The most distinctive feature of this site is an aromatic one: a tyrosine in the loop near the end of the target's chain, flanked by glycine and leucine, which much of the binder gathers around. The target is the CRISPR-associated endoribonuclease Cas2 from an archaeon, a small protein that works with Cas1 when CRISPR systems store new spacers. The binder is a nanobody, numbered here sequentially along its chain rather than by an antibody scheme.

Target, Cas2: MLTLVIYDITDDELRGRVAGFLKSKGLKRIQKSAFIGELADGDRASVEAGLRLLVRNSDRVNIQVFPLTPASYNRRSVIGVEYRYDDEGYLL

Starting nanobody: QVQLVESGGGLVQAGGSLRLSCAASGSILIISAVGWYRQAPGKQRELVAAIGSNGRTNYADSVKGRFTLSRDNAKNTVYLQMNSLKPEDTAVYYCNVRSGRSYWGQGTQVTVSS

Predicted complex (target, then binder):
């Protein structure tokens, strides 16, 4: 299922670790603090557990995990400057 | 686990056309960049066309004007339309999907006879 993770994390180092963790789990960045990925239920549970461990010692953290349908993602509007995704590095 | 299946390869006369498909399990293609590679016998695999997650397409010089990538998100499928085929286009064609990770299909054979 498509999974959106958004977060607001005050500490820069912790924010970097969270982003690196999400990338390591196959999610790709779509905004500075937003990631999307195709995750099976077990993988989503693993991501949530890992996020809880990463942030266990911080009180300046908010992380939200949303299941999305393909239809809801396809109907999104993008306003403003397009954000580049991490794995767009095809070289021609 | 993401599964990719290429299809639409075959034998065609020079000047002919084929449409290759890359289908994926789940909904991965709607968020993904997709590349088409080909590998001729005795040669390294080469990138020939790519479509970004934003829909922007790019092509190798050897195929520009002849090959066209498109995406059908409703079918979770990417198409490579190959026109004006030449014997030099003979290869196994692979789709590659990038969405945080890199995924490959098993390939489809394209043979262009003179």
């Amino acid at each position: 299922m498509l999974t959106l993770v958004i977060y607001d994390i005050t500490d820069d180092e912790l924010r970097g670790r969270v982003a690196g963790f999400l990338k390591s789990k196959g999610l790709k960045r779509i905004q500075k603090s937003a990631f999307i990925g195709e995750l099976a239920d077990g993988d989503r549970a693993s991501v949530e557990a890992g996020l809880r461990l990463l942030v266990r010692n911080s009180d300046r953290v908010n992380i939200q995990v949303f299941p999305l349908t393909p239809a809801s993602y396809n109907r999104r509007s993008v306003i403003g400057v397009e954000y580049r995704y991490d794995d767009e590095g095809y070289l021609l | 686990q993401v599964q990719l299946v290429e299809s639409g390869g075959g034998l065609v006369q020079a000047g002919g056309s084929l449409r290759l498909s890359c289908a994926a399990s789940g909904s991965i293609l709607i968020i993904s960049a997709v590349g088409w590679y080909r590998q001729a016998p005795g040669k390294q695999r080469e990138l020939v066309a790519a479509i970004g997650s934003n829909g922007r397409t790019n092509y190798a010089d050897s195929v520009k004007g002849r090959f066209t990538l498109s995406r059908d998100n409703a079918k979770n499928t990417v198409y490579l339309q190959m026109n004006s085929l030449k014997p030099e286009d003979t290869a196994v064609y692979y789709c590659n999907v990038r969405s945080g990770r890199s995924y490959w299909g098993q390939g489809t054979q394209v043979t262009v006879s003179s």

That tyrosine is Y90 of the target. In the starting model, the binder's A33, Y37, L47, A50, N96 and R98 all lie against it, and G35 and N96 add backbone hydrogen bonds. L47 and N58 also reach the target's L92. On another side, I30 and I31 in CDR1 cover an apolar patch that includes the target's L2, P70 and Y73. Acidic residues of the target, E38, E82 and E88, lie around the edges, while K25 and K28 supply positive charge.

Structures and outcomes alike are computed: each effect is a structure prediction model's estimate of the interface, and no experiment has confirmed any of them. Each candidate is compared with the template, the best design so far.

### Candidate 1: V34T

V34 sits in CDR1 of the binder, where it makes only marginal contact with the target's Y90. The mutation exchanges an apolar side chain for a polar one of similar size.

In the event of V34T, affinity for the target will probably decrease, and by a large margin. The template stays as it is. The model no longer places the binder with confidence, so there are no new contacts to interpret. Perhaps this position needs an apolar side chain more than its slight contact suggests.

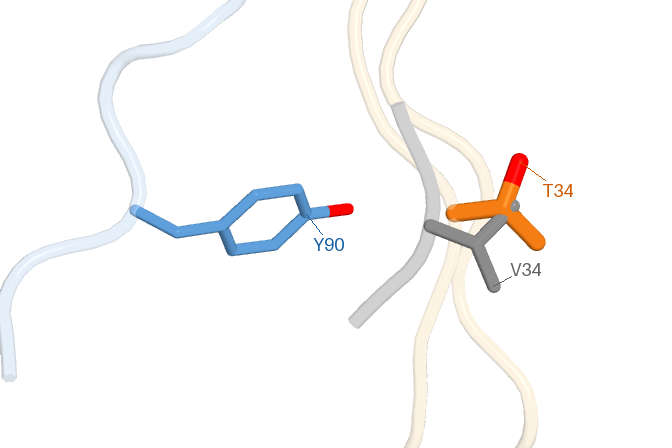
V34T beside the target's Y90, laid onto the earlier design's pose, with the old side chain in gray, the new one in orange and the target in blue. Dashes in these pictures mark polar contacts in a single prediction; the text goes by what most predictions agree on, which may be fewer bonds.

### Candidate 2: S27R, I28V, S53K

Three mutations arrive together. In CDR1, S27 rests on the target's P70 and I28 lies at the margin near E38. In CDR2, S53 hydrogen-bonds to E88.

By the model's reckoning, the S27R, I28V, S53K variant is a far weaker binder than the template, which is kept. The predicted pose is too uncertain to show what the new side chains do. Lysine at 53 might have been expected to suit acidic E88, but the group cannot reveal which mutation does the harm.

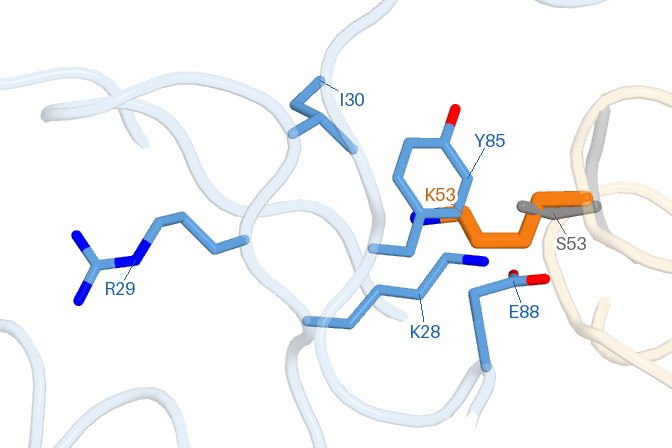
S53K laid onto the earlier design's pose, near K28, R29, I30, Y85 and E88 of the target.

### Candidate 3: G52A

G52, in CDR2, comes only marginally near the target's E88. Alanine adds a single methyl group.

What is modeled in this case is G52A, and it appears to leave binding to the target essentially unaffected, so the template does not change. A52 makes no lasting contact, and S27 loses its place against P70. The likely reason for so small an effect is that a methyl group has little to offer a charged glutamate.

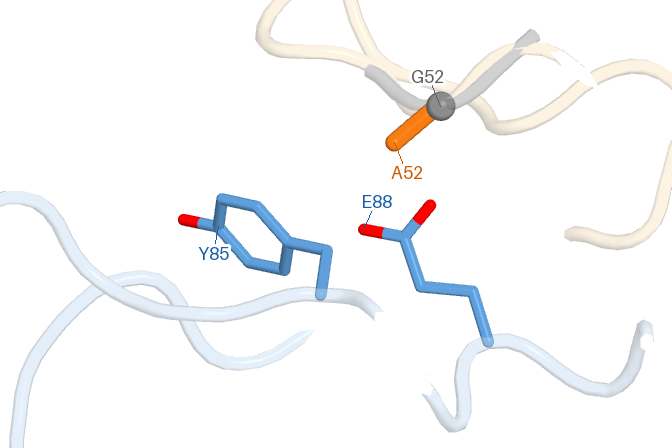
G52A in CDR2, with the target's Y85 and E88.

### Candidate 4: Y59I

Y59 lies at the end of CDR2 and skims the target's L92. The mutation removes an aromatic ring and leaves a smaller, apolar side chain.

With Y59I, the predicted affinity of the binder for the target stays about where it was, and the template is retained. I59 skims L92 much as the tyrosine did, although S27 again loses P70. The ring probably contributes little at so peripheral a position.

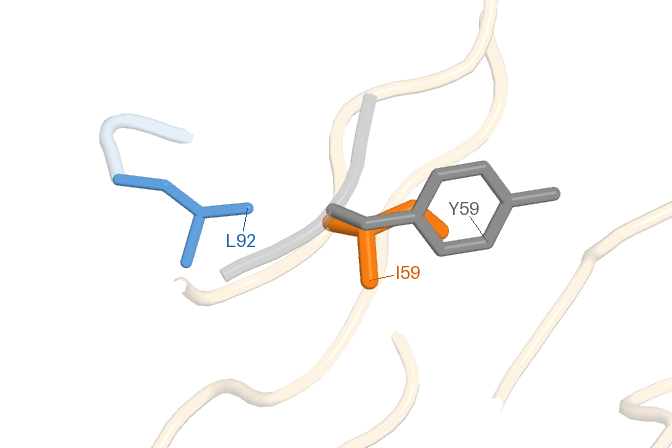
Y59I at the edge of the interface, with the target's L92.

### Candidate 5: I30M, G52K, S53F

I30, in CDR1, is buried against the target's L2, P70 and Y73. G52 is marginal to E88, and S53 hydrogen-bonds to that same glutamate. All three change at once, the last to a bulky aromatic.

On the matter of I30M, G52K, S53F, binding is predicted to suffer badly, and the template stands. With no dependable pose, the new contacts are unknown. Phenylalanine cannot replace the serine side chain's hydrogen bond, which may be part of the cost, but the three effects cannot be separated.

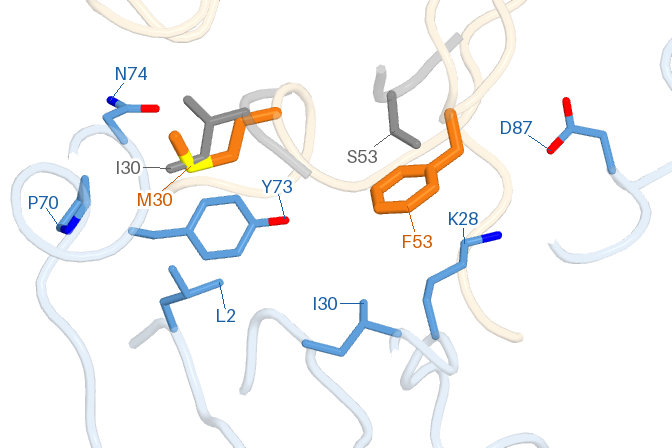
I30M and S53F, with L2, K28, I30, P70, Y73, N74 and D87 of the target.

### Candidate 6: Y59F, R98K, G100E

Y59 skims L92. In CDR3, R98 lies on Y90 and its side chain hydrogen-bonds to the backbone of G89, while G100 is marginal to G26, L27 and K28 of the target.

Curator note — with Y59F, R98K, G100E in place, the binder plausibly binds the target better, and this design becomes the new template. K98 keeps both of the arginine's contacts and adds a backbone hydrogen bond to K28. E100 comes near S24, K25 and G26, and F59 still skims L92. In exchange, S27 leaves P70 and I31 gives up its backbone hydrogen bond to K28. An acid near the target's lysines is a sensible charge match, though the gain belongs to the group.

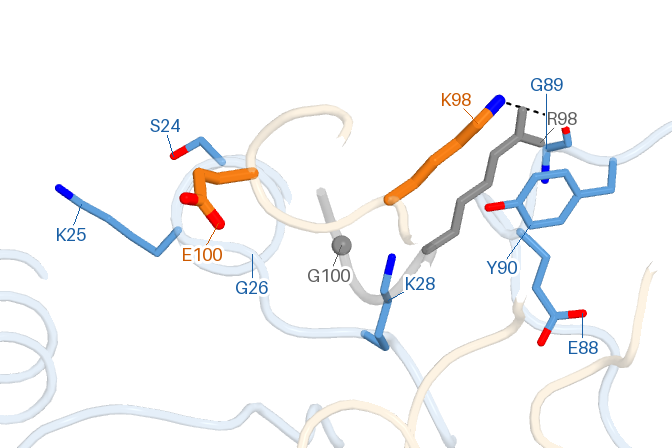
R98K and G100E in CDR3, with S24, K25, G26, K28, E88, G89 and Y90 of the target.

### Candidate 7: G52A

The same CDR2 mutation is now made in the new template, where G52 is still only marginal to the target's E88.

In the event of G52A, affinity for the target will probably stay put, and the template carries on unchanged. A52 keeps the same slight contact with E88. As before, one methyl group appears too small to matter here.

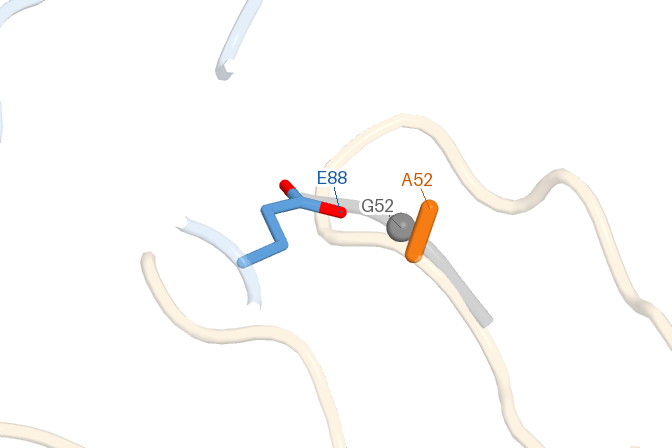
G52A in the later template, with the target's E88.

### Candidate 8: F59L

F59, which entered with the CDR3 changes, skims the target's L92. Leucine is apolar too, but lacks the ring.

By the model's reckoning, the F59L variant is about as good a binder as the template, which is not replaced. L59 touches L92 just as lightly. The result again suggests that aromaticity is not needed at this margin.

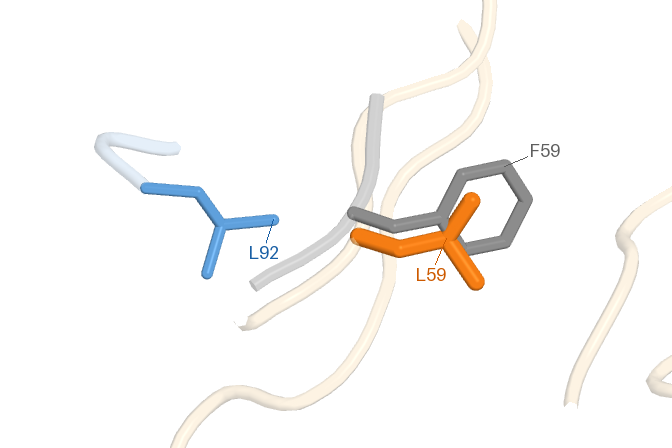
F59L, with the target's L92.

### Candidate 9: S53A

S53, in CDR2, hydrogen-bonds to the target's E88 through both its backbone and its side chain. Alanine removes the hydroxyl group.

What is modeled in this case is S53A, and it appears to enhance binding to the target; the mutation is carried into the template. A53 makes no lasting contact, so the local view does not explain the gain. Elsewhere, E100 now settles against K25, a pairing of opposite charges that may help.

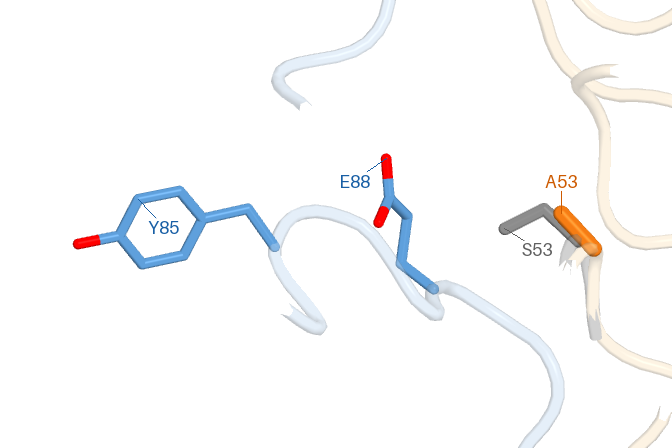
S53A in CDR2, with the target's Y85 and E88.

### Candidate 10: I30R

I30 in CDR1 rests against P70, Y73 and N74 of the target. Arginine brings length and a positive charge.

With I30R, the predicted affinity of the binder for the target falls steeply, and the template is kept. The model offers no trustworthy pose for R30. A charged side chain is probably a poor substitute for isoleucine against proline and an aromatic ring.

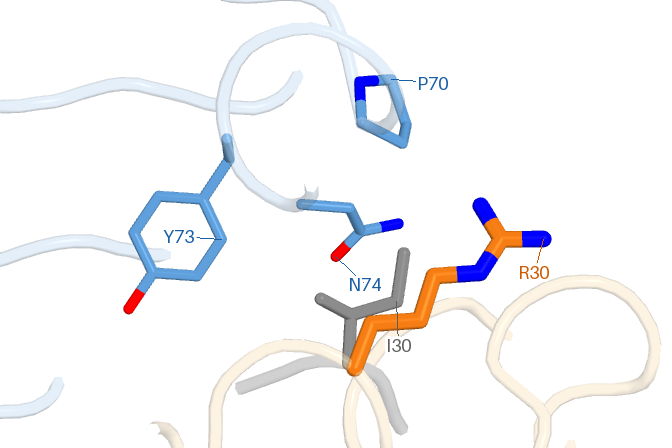
I30R in CDR1, with P70, Y73 and N74 of the target.

### Candidate 11: I30Y, V34K, F59V

I30 again covers P70, Y73 and N74; V34 is marginal to Y90, and F59 to L92. The mutations bring in an aromatic, a positive charge and a small apolar side chain.

On the matter of I30Y, V34K, F59V, binding is predicted to suffer severely, and the template holds. No reliable pose emerges. Lysine's charge at the mostly apolar position 34 is one plausible problem, but no single mutation can be blamed.

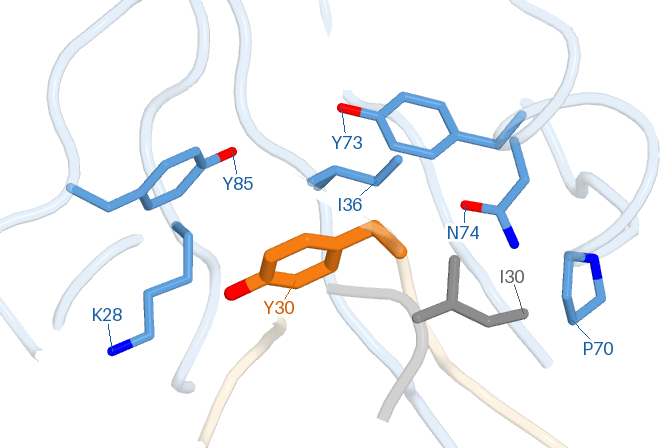
I30Y in CDR1, with K28, I36, P70, Y73, N74 and Y85 of the target.

### Candidate 12: R56K

R56, in CDR2, lies against the target's R84, placing two positive charges close together. Lysine keeps the charge on a different side chain.

Curator note — with R56K in place, the binder plausibly binds the target about the same, so the template is unaltered. K56 forms no lasting contact. Little seems to be lost, perhaps because a contact between like charges was worth little.

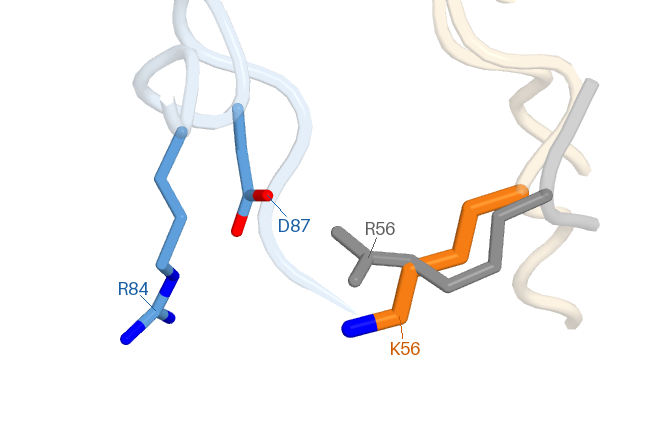
R56K in CDR2, with R84 and D87 of the target.

### Candidate 13: G26L, S32T, S99N

The binder's G26, at the start of CDR1, is marginal to the target's E38. S32 lies near K28, and S99 in CDR3 near G26 and K28 of the target.

In the event of G26L, S32T, S99N, affinity for the target will probably decrease, and the template remains. L26 now lies against E38 and N99 against the target's G26, while T32 stays marginal and S27 loses L2. More contact does not mean better contact: apolar leucine suits a charged glutamate poorly, though the fault may lie with any of the three.

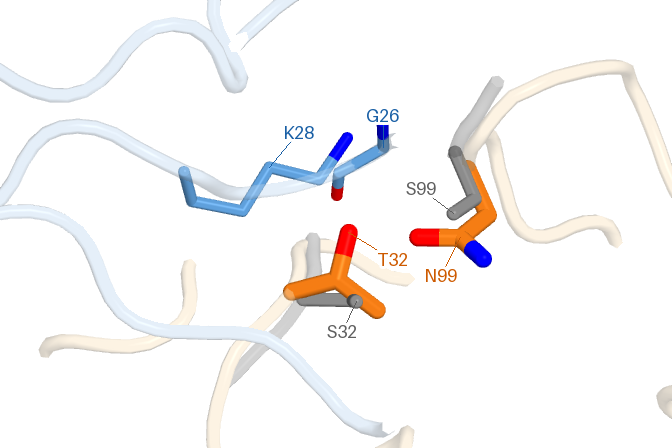
S99N and S32T, with G26 and K28 of the target.

### Candidate 14: G26N

The binder's G26 changes alone, this time to a polar side chain. The glycine is only marginal to the target's E38.

By the model's reckoning, the G26N variant is a stronger binder than the template, and it takes over that role. N26 lies against E38. A polar amide is probably a more suitable neighbor for a carboxylate than bare glycine.

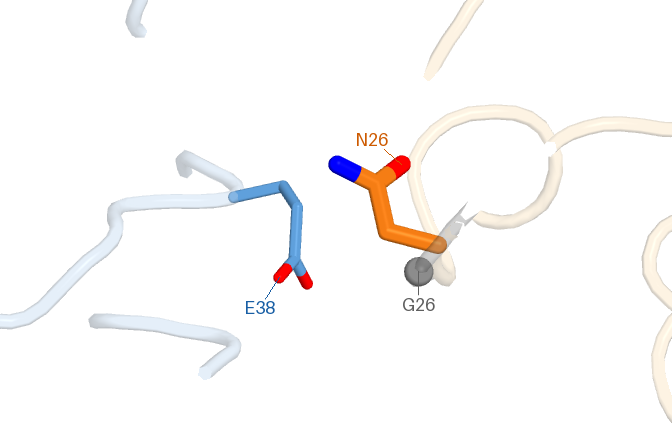
G26N at the start of CDR1, with the target's E38.

### Candidate 15: K98Y

K98, in CDR3, lies on the target's Y90 and makes a backbone hydrogen bond to K28. Tyrosine trades its charge for an aromatic ring.

What is modeled in this case is K98Y, and it appears to impair binding to the target severely, leaving the template in place. Y98 lies on G89 and Y90, with a backbone hydrogen bond to Y90, and I31 regains its own to K28. However, A33 loses E88 and E100 loses K25. The bulky ring may disturb its neighbors more than it gains from Y90.

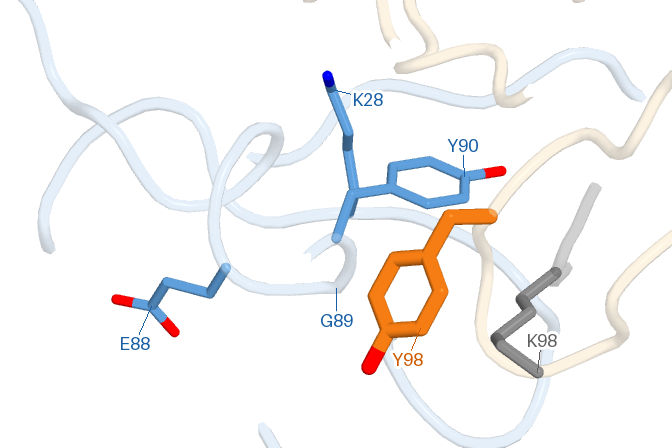
K98Y in CDR3, with K28, E88, G89 and Y90 of the target.

### Candidate 16: N26S, I28L, A50K

N26 and I28 in CDR1 both lie against the target's E38, and A50 in CDR2 lies against Y90. All three mutate together.

With N26S, I28L, A50K, the predicted affinity of the binder for the target falls sharply, and the template is retained. S26 and L28 still meet E38. K50 reaches Y90 and L92, and its side chain hydrogen-bonds to the backbone of Y90, yet N58 loses L92 and E100 loses K25. A long, charged side chain may crowd a spot that alanine fits, but the group leaves this open.

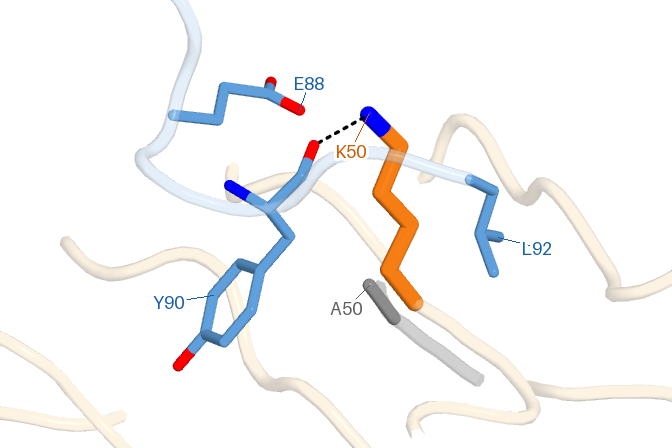
A50K in CDR2, with E88, Y90 and L92 of the target.

### What this target wants from a binder

The best design overall is the template after G26N. It carries G26N, S53A, Y59F, R98K and G100E, and is predicted to bind far better than the start, with moderate confidence in its interface.

Final nanobody: QVQLVESGGGLVQAGGSLRLSCAASNSILIISAVGWYRQAPGKQRELVAAIGANGRTNFADSVKGRFTLSRDNAKNTVYLQMNSLKPEDTAVYYCNVKSERSYWGQGTQVTVSS

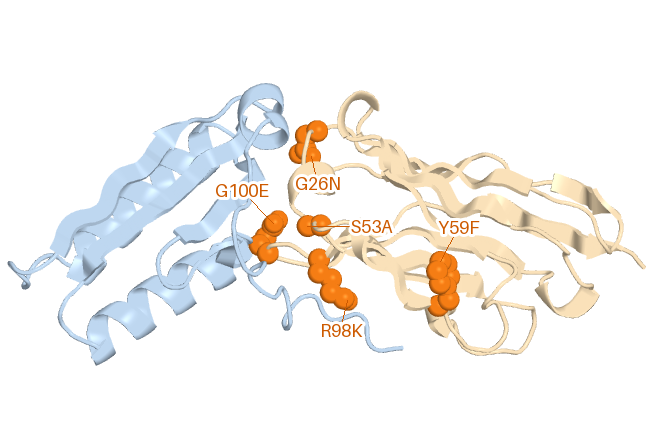
The whole final complex, with the target in pale blue, the binder in pale orange and the side chains that differ from the start as orange spheres.

The predictions favor building around the target's Y90. In the final model A33, Y37, L47, A50, N96 and K98 surround it, and L47 and N58 reach L92. Position 98 favors a long, basic side chain over tyrosine; lysine's advantage over arginine is less certain, since it arrived in a group. Small alanine at 50 looks preferable to lysine, with the same caution.

The patch formed by P70, Y73 and N74 favors isoleucine at 30. Arginine there is predicted to be very costly by itself; methionine and tyrosine appeared only in failing groups. Valine at 34 also merits keeping, as even threonine is unfavorable.

At the charged edges, asparagine at 26 suits E38, and glutamate at 100 is a reasonable, though unisolated, partner for K25. Alanine at 53 is favored over serine despite the lost hydrogen bonds to E88, a reminder that counting contacts can mislead. Positions 52, 56 and 59 tolerate modest changes and offer little leverage. Above all, the predictions advise against putting charge into the apolar patch or bulk beside Y90 at the expense of neighboring contacts.